The target is a head-closure protein from an unclassified Caudoviricetes phage, possibly just one domain of it: MSRITAEYIQTYGNYYDNISIVPDAGVTVKVEAYTGTEWVEDSKSPMTESGTVFARNTTLRLTPTGGGAWVGDGQGGE

The starting binder is an antibody Fv: VH: QVQLVQSGAEVKKPGASVKVSCKASGYTFTNYPIHWVRQAPGQGLEWMGYILIVIGITKYNEKFKGKATMTSDTSASTAYMELSSLRSDDTAVYYCARPNIFTNYLAYWGQGTTVTVSS VL: DIVMTQSPSTLSASVGDRVTITCKASQSVDISLAWYQQKPGKAPKLLISDASTLQSGVPSRFSGSGSGTEFTLTISSLQPDDFATYFCQQLYSYPFTFGQGTKLEIK

In silico complex, binder last:
């Protein structure tokens, strides 16, 4: 996993089905998907607890507030 | 195997423009942003901004708004940066770079393009 | 903008020396700090991410430490290949500013 403390944007192809997001205590992470014309908030957003979001063939914008969060592959075990 | 290959050196007069290219290979070009970083002669590095390839959205360092324009051509796997209204203090080496996944840390760099602006 | 200040600006050292380069941030950057090595005429090479995470292929004599406002890069036993300029970069908030660099020279 790697740490984010500022807006992070990534396009995911077919390799990743999900990504893991682990906010620090007291941190919220806004998760938005790009539709081709606008950013739409994911149904799990805002995230205050560890979880996964769907990433396959999406462009995601992650915005932490109140500190940082960890981001990585959403697959169990690897 | 990830490679970023930049266009060759440019010599320009003040007031001209220049377009630097950055051709990517060894990965899915549309999945990653391309960042641009400059280095004036004998100076440190300055982050200029990035372009999100698939959607064409840019984020500029405020210092370079109006000076730099970042674009891409997905069919050519190539990112571009155009510098307008060149001045002598635009003389620098310009790098393109790509981060690792899940982060903004710049892991892959082009070889640099020297832009010299002289009267 | 977050100002990153490196010290020293130039460091003279001999092969086998232990060297330490410091990077100070004008405000907390958490652990969101990178170290790069740059040789003359070459692009920077990423050495360390997240203040202390060594990149693949980077020799273990390189290490990073720190959090918040003060960070160090340490080379435990200097080798001939290590004479270069070193830059820190904060990735805490936009714009992602670099330190002014530290030139490591042969004594």
């Amino acid at each position: 996993m790697s740490r984010i403390t500022a807006e992070y944007i990534q396009t995911y192809g077919n390799y990743y089905d999900n990504i893991s997001i682990v906010p620090d205590a007291g941190v919220t992470v806004k998760v938005e998907a790009y539709t081709g014309t606008e950013w739409v908030e994911d149904s799990k957003s805002p995230m205050t607890e560890s979880g996964t979001v769907f990433a396959r063939n999406t462009t995601l914008r992650l915005t932490p507030t109140g500190g940082g969060a960890w981001v990585g592959d959403g697959q169990g075990g690897e | 195997q990830v490679q970023l290959v930049q266009s060759g050196a440019e010599v320009k007069k003040p007031g001209a423009s220049v377009k630097v290219s950055c051709k990517a290979s060894g990965y899915t070009f549309t999945n990653y942003p391309i960042h641009w970083v400059r280095q004036a002669p004998g100076q440190g590095l300055e982050w200029m901004g990035y372009i999100l390839i698939v959607i064409g959205i840019t984020k500029y360092n405020e210092k370079f708004k109006g000076k730099a324009t970042m674009t891409s051509d997905t069919s050519a796997s190539t990112a571009y940066m155009e510098l307008s209204s060149l001045r002598s203090d635009d003389t620098a080496v310009y790098y393109c770079a790509r981060p690792n996944i899940f982060t903004n840390y710049l892991a892959y760099w082009g070889q640099g393009t020297t832009v010299t602006v002289s009267s | 903008d977050i100002v990153m200040t490196q010290s020293p600006s130039t460091l003279s050292a001999s092969v086998g020396d232990r060297v330490t380069i410091t990077c100070k941030a004008s405000q907390s950057v958490d652990i969101s700090l990178a170290w790069y090595q740059q040789k003359p005429g070459k692009a920077p090479k990423l050495l360390i991410s997240d203040a202390s995470t060594l990149q693949s292929g980077v020799p273990s004599r390189f290490s990073g430490s720190g959090s918040g406002t003060e960070f160090t890069l340490t080379i435990s036993s200097l080798q001939p290949d290590d004479f270069a300029t070193y830059f820190c970069q904060q990735l805490y908030s936009y714009p992602f500013t670099f330190g002014q660099g530290t030139k490591l020279e042969i004594k």

The site centers on the target's N-terminal stretch, from Arg3 to Tyr12, along with aromatic residues such as Tyr16, Tyr34 and Trp39. The light chain (LC) meets Arg3 through Glu7, while the heavy chain (HC) covers the rest.

Binder residues carry an HC or LC label, and unlabelled residues belong to the target. Numbering runs sequentially along each chain. Every structure and binding effect here is computed rather than measured.

## Step 1: HC 33

Mutating HC proline 33 to leucine sends computed binding sharply up. In CDR-H1, the proline grazes Gln10 and the leucine grazes Ile9, which explains little. More happens nearby: HC Tyr50 gains a hydrogen bond to Glu7, HC Asn104 bonds to that residue's backbone, and HC Leu52 settles against Trp39. Replacing the rigid proline may let the surrounding loops seat better. This becomes the working design.

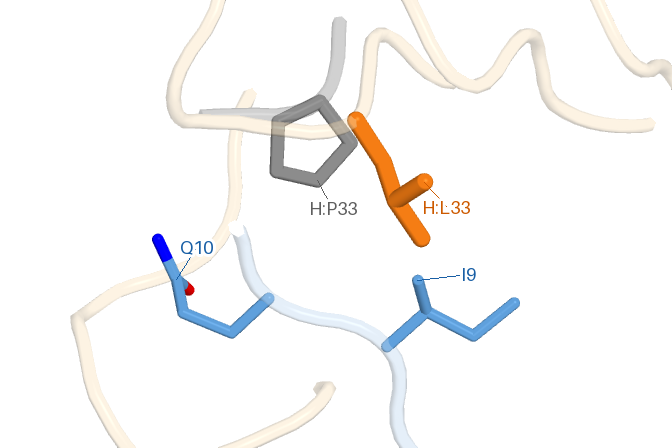
HC proline 33 to leucine beside Ile9 and Gln10, with the old side chain gray, the new one orange and target residues blue. Only one of the repeated predictions is pictured each time, with dashes for its possible hydrogen bonds; the text goes by what most predictions agree on, which may be fewer bonds.

## Step 2: HC 32 and LC 93

HC tyrosine 32 to phenylalanine, with LC serine 93 to threonine, leaves computed binding about level. Either ring rests against Gln10, suggesting that the hydroxyl adds little, and either small CDR-L3 residue only brushes Ala6. Neither mutation is kept.

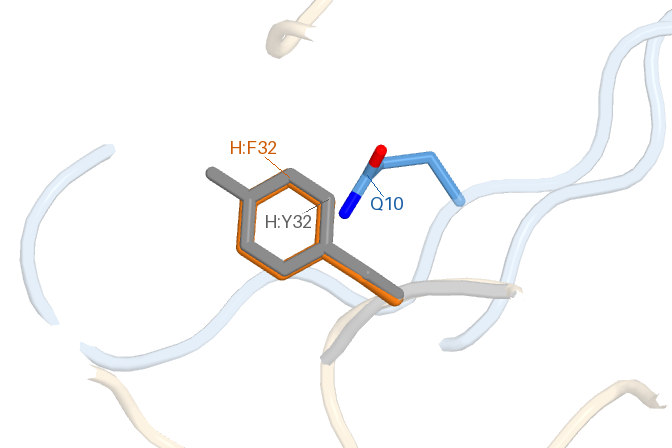
HC tyrosine 32 to phenylalanine, next to Gln10.

## Step 3: HC 32 and LC 32

With HC tyrosine 32 to lysine and LC serine 32 to glycine, computed binding drops steeply. Lysine hardly reaches Gln10, where the ring lay, and glycine has no hydroxyl to replace the serine's hydrogen bond to Thr5. Neighboring HC Asn31 also trades its backbone hydrogen bonds for other contacts with Gln10. Either mutation could be responsible, and both are dropped.

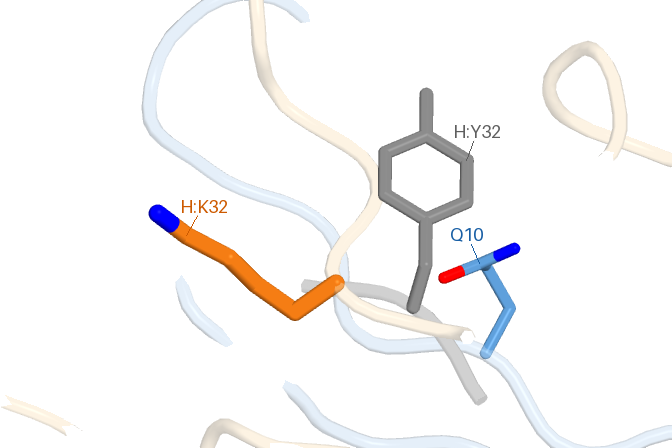
HC tyrosine 32 to lysine, next to Gln10.

## Step 4: HC 31 and LC 93

Pairing HC asparagine 31 to serine with LC serine 93 to leucine brings computed binding down. HC Ser31 preserves the backbone hydrogen bonds to Gln10 and Thr11, and LC Leu93 skims Ala6 as the serine did. The contacts don't explain the decline, and the working design stands.

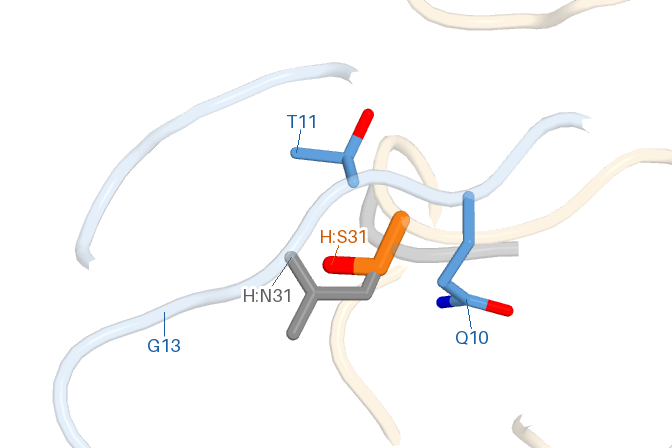
HC asparagine 31 to serine, with Gln10, Thr11 and Gly13.

## Step 5: LC 30

LC aspartate 30 to glycine takes computed binding far down. The CDR-L1 aspartate forms a salt bridge with Arg3 and leans on Thr5. The variant cannot be placed reliably on the target, so losing the charge pair is a plausible but uncertain explanation. The aspartate stays.

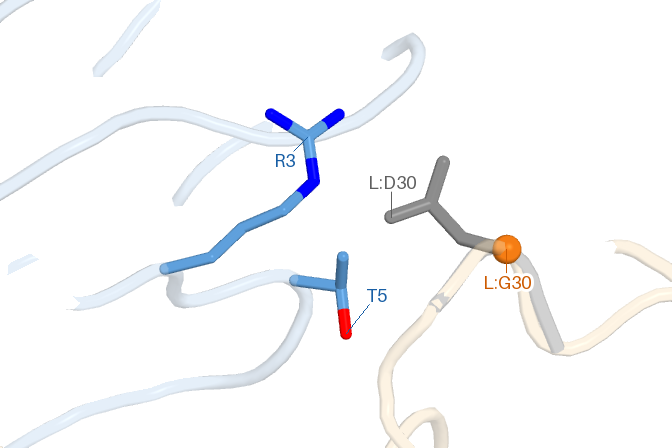
LC aspartate 30 to glycine, overlaid on the working design's pose near Arg3 and Thr5.

## Step 6: HC 99 and LC 91

This step combines HC proline 99 to glutamine with LC leucine 91 to valine, and computed binding goes up. In CDR-H3, glutamine hydrogen-bonds to the backbone of Ile9, where proline made no lasting contact. The valine loses the leucine's backbone bond to Thr5 and sits lightly by Thr5 and Ala6, while HC Thr103 leaves Ser2. The new bond may outweigh those losses, but the mutations' effects can't be separated. Both join the working design.

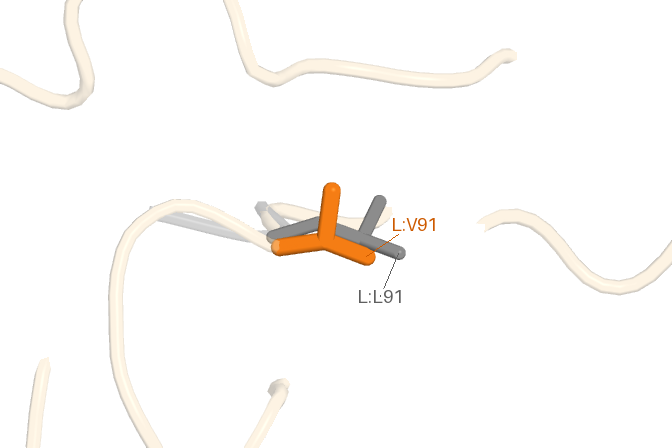
LC leucine 91 to valine, with no target residue close enough to draw.

## Step 7: HC 54

HC valine 54 to isoleucine makes no real difference to computed binding. Both side chains only skim Thr11 and Thr59 from CDR-H2, so the extra carbon seems to find nothing to fill. The valine remains.

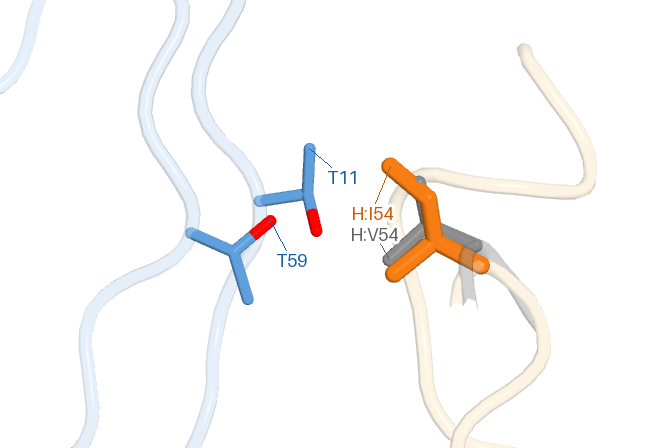
HC valine 54 to isoleucine, near Thr11 and Thr59.

## Step 8: LC 94 and LC 96

After LC tyrosine 94 to phenylalanine and LC phenylalanine 96 to tyrosine, computed binding falls a long way. LC Tyr94 lies against Ala6 and Glu7 and hydrogen-bonds to the Glu7 backbone. Without its hydroxyl, the ring keeps only a faint touch on Glu7. LC Tyr96 sits more loosely on Ala6 than phenylalanine did, and HC Gln99 loses its bond to Ile9. Which ring carries the hydroxyl appears to matter, and the swap is discarded.

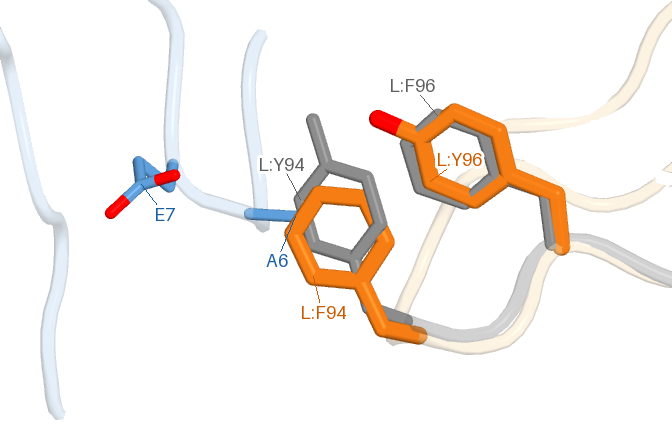
LC tyrosine 94 to phenylalanine and LC phenylalanine 96 to tyrosine, around Ala6 and Glu7.

## Step 9: HC 31 and HC 101

HC asparagine 31 to alanine plus HC isoleucine 101 to valine lowers computed binding. Alanine retains the contacts with Gln10 and Thr11, whose hydrogen bonds use the binder's backbone. Valine still meets Gln10 and Tyr16 but no longer Tyr12. Its smaller hydrophobic surface may be the cost, though the alanine could contribute. Neither is carried forward.

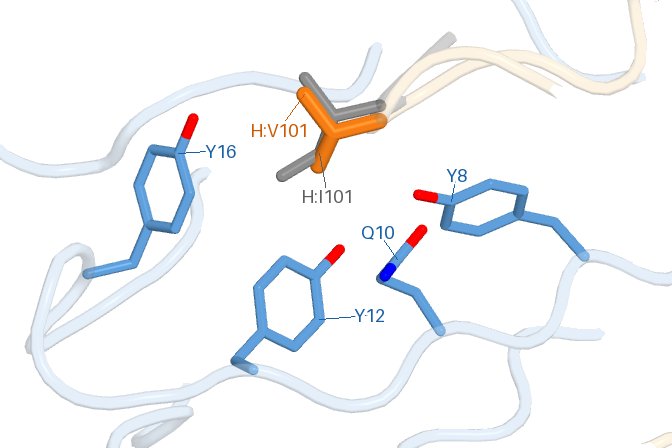
HC isoleucine 101 to valine, among Tyr8, Gln10, Tyr12 and Tyr16.

## Step 10: HC 99 and LC 96

Changing HC glutamine 99 to tyrosine and LC phenylalanine 96 to methionine drives computed binding sharply down. The tyrosine keeps the bond to Ile9, adds one to Gln10 and rests on Tyr8. However, methionine lets go of Ala6, and LC Asp50 and LC Tyr94 lose their bonds to the backbones of Arg3 and Glu7, respectively. Local gains apparently fail to offset a loosened light chain, so the working design is unchanged.

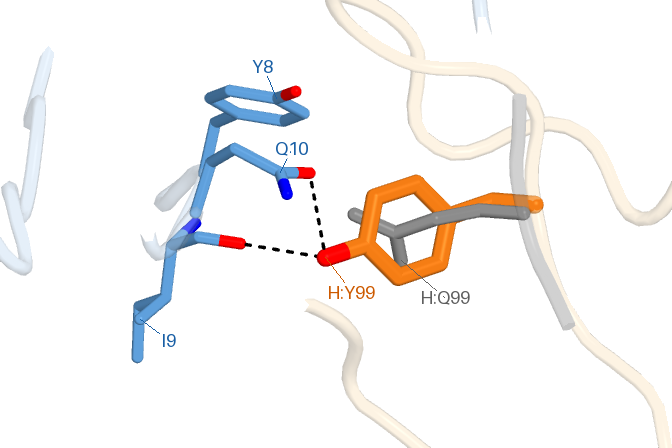
HC glutamine 99 to tyrosine, beside Tyr8, Ile9 and Gln10.

## Step 11: HC 99 and LC 92

HC glutamine 99 to phenylalanine comes with LC tyrosine 92 to glutamine, and computed binding plunges. Phenylalanine's side chain cannot hydrogen-bond to Ile9, and the LC mutation removes a ring that lies against Thr5. Either could hurt, but the modelled complex is too uncertain to show new contacts. Both are set aside.

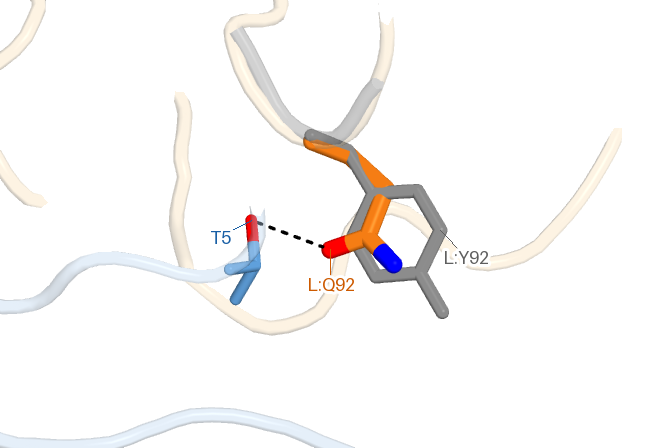
LC tyrosine 92 to glutamine, next to Thr5.

## Step 12: HC 101 and LC 96

Together, HC isoleucine 101 to valine and LC phenylalanine 96 to leucine cause a large fall in computed binding. Valine again misses Tyr12, and leucine loses the ring's hold on Ala6. The fall exceeds that of step 9, which shares the valine, hinting that LC Phe96 matters. The working design keeps both original residues.

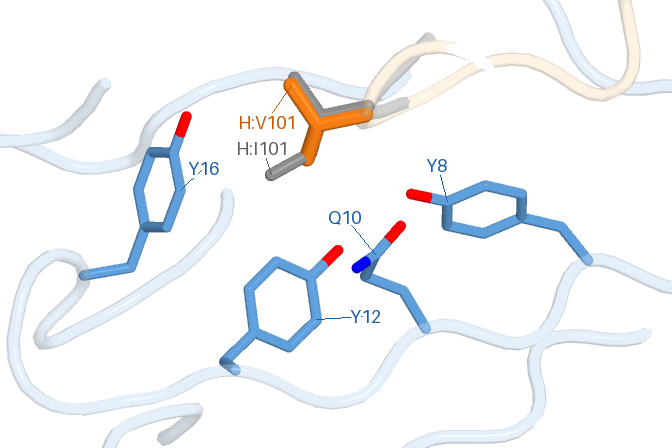
HC isoleucine 101 to valine, with Tyr8, Gln10, Tyr12 and Tyr16.

## Step 13: HC 101

On its own, HC isoleucine 101 to tryptophan pushes computed binding far down. Tryptophan retains the contacts with Gln10, Tyr12 and Tyr16 and even adds a hydrogen bond to Tyr16, so contacts alone don't account for this. The bulky ring may be hard to fit without strain. It is not kept.

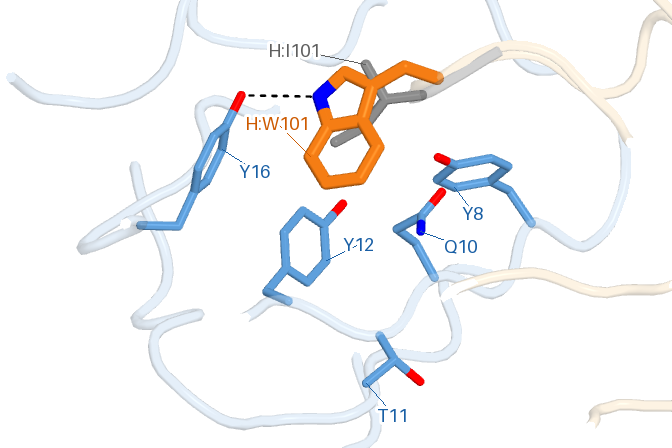
HC isoleucine 101 to tryptophan, among Tyr8, Gln10, Thr11, Tyr12 and Tyr16.

## Step 14: HC 55 and HC 101

With HC isoleucine 55 to alanine and HC isoleucine 101 to leucine, computed binding rises. Alanine stays on Tyr34 but gives up Trp39, while HC Ile57 picks up both rings and HC Leu52 reaches Thr59. The smaller residue may let CDR-H2 settle closer.

HC Leu101 holds Gln10 and Tyr16 but not Tyr12, and HC Phe102 loses Tyr16. Valine also missed Tyr12, so that contact alone seems a poor guide to the outcome. Neither mutation can be credited separately, and both enter the working design.

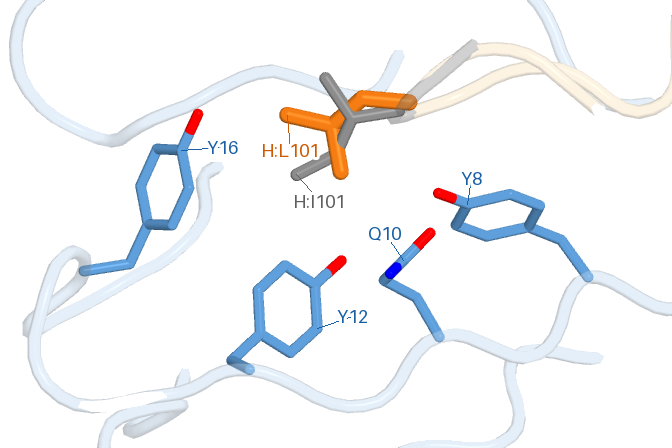
HC isoleucine 101 to leucine, among Tyr8, Gln10, Tyr12 and Tyr16.

## Step 15: HC 99

HC glutamine 99 to glutamate cuts computed binding drastically. In the current working design, the glutamine only brushes Tyr8 and Ile9. Glutamate is nearly the same shape but charged, and burying an unpaired charge may be costly. That reading is tentative because the variant has no dependable modelled position. The glutamine stays.

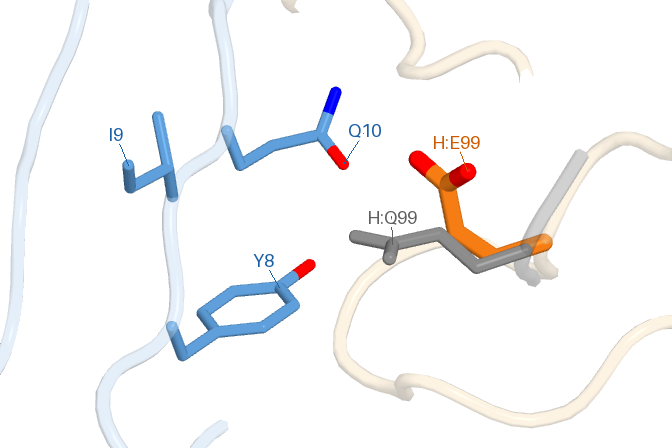
HC glutamine 99 to glutamate, near Tyr8, Ile9 and Gln10.

## What the target wants

The best design comes from step 14, with computed binding far above the start. It carries HC Leu33, HC Ala55, HC Gln99, HC Leu101 and LC Val91.

Its sequence is: VH: QVQLVQSGAEVKKPGASVKVSCKASGYTFTNYLIHWVRQAPGQGLEWMGYILIVAGITKYNEKFKGKATMTSDTSASTAYMELSSLRSDDTAVYYCARQNLFTNYLAYWGQGTTVTVSS VL: DIVMTQSPSTLSASVGDRVTITCKASQSVDISLAWYQQKPGKAPKLLISDASTLQSGVPSRFSGSGSGTEFTLTISSLQPDDFATYFCQQVYSYPFTFGQGTKLEIK

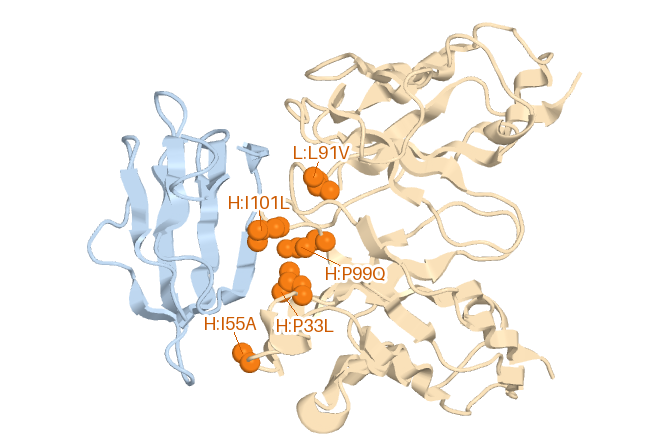
The final complex, with the target pale blue, the binder pale orange and side chains that differ from the start as orange spheres.

Along Arg3 to Glu7, the predictions favor a mix of polar and aromatic partners: acidic LC Asp30 for Arg3, the hydroxyl of LC Ser32 and ring of LC Tyr92 for Thr5, and LC Tyr94 and LC Phe96 over Ala6. Glu7 takes hydrogen bonds from LC Tyr94, HC Tyr50 and HC Asn104.

Further along, they favor mostly hydrophobic side chains. HC Phe102 bonds through its backbone to Tyr8 and nestles against Tyr12, Ile19 and Val71 through Asp73. HC Leu33 and HC Leu52 cover Ile9, while a ring at HC 32 and a medium-sized aliphatic residue at HC 101 meet Gln10, beside the backbone bonds of HC Asn31. Small HC Ala55 and larger HC Ile57 suit the Tyr34 and Trp39 patch.

The predictions most clearly disfavor proline at HC 33, glycine at LC 30, tryptophan at HC 101 and glutamate at HC 99. Paired mutations also argue, less directly, against aromatic residues at HC 99, valine at HC 101, and changing the rings at LC 94 and LC 96.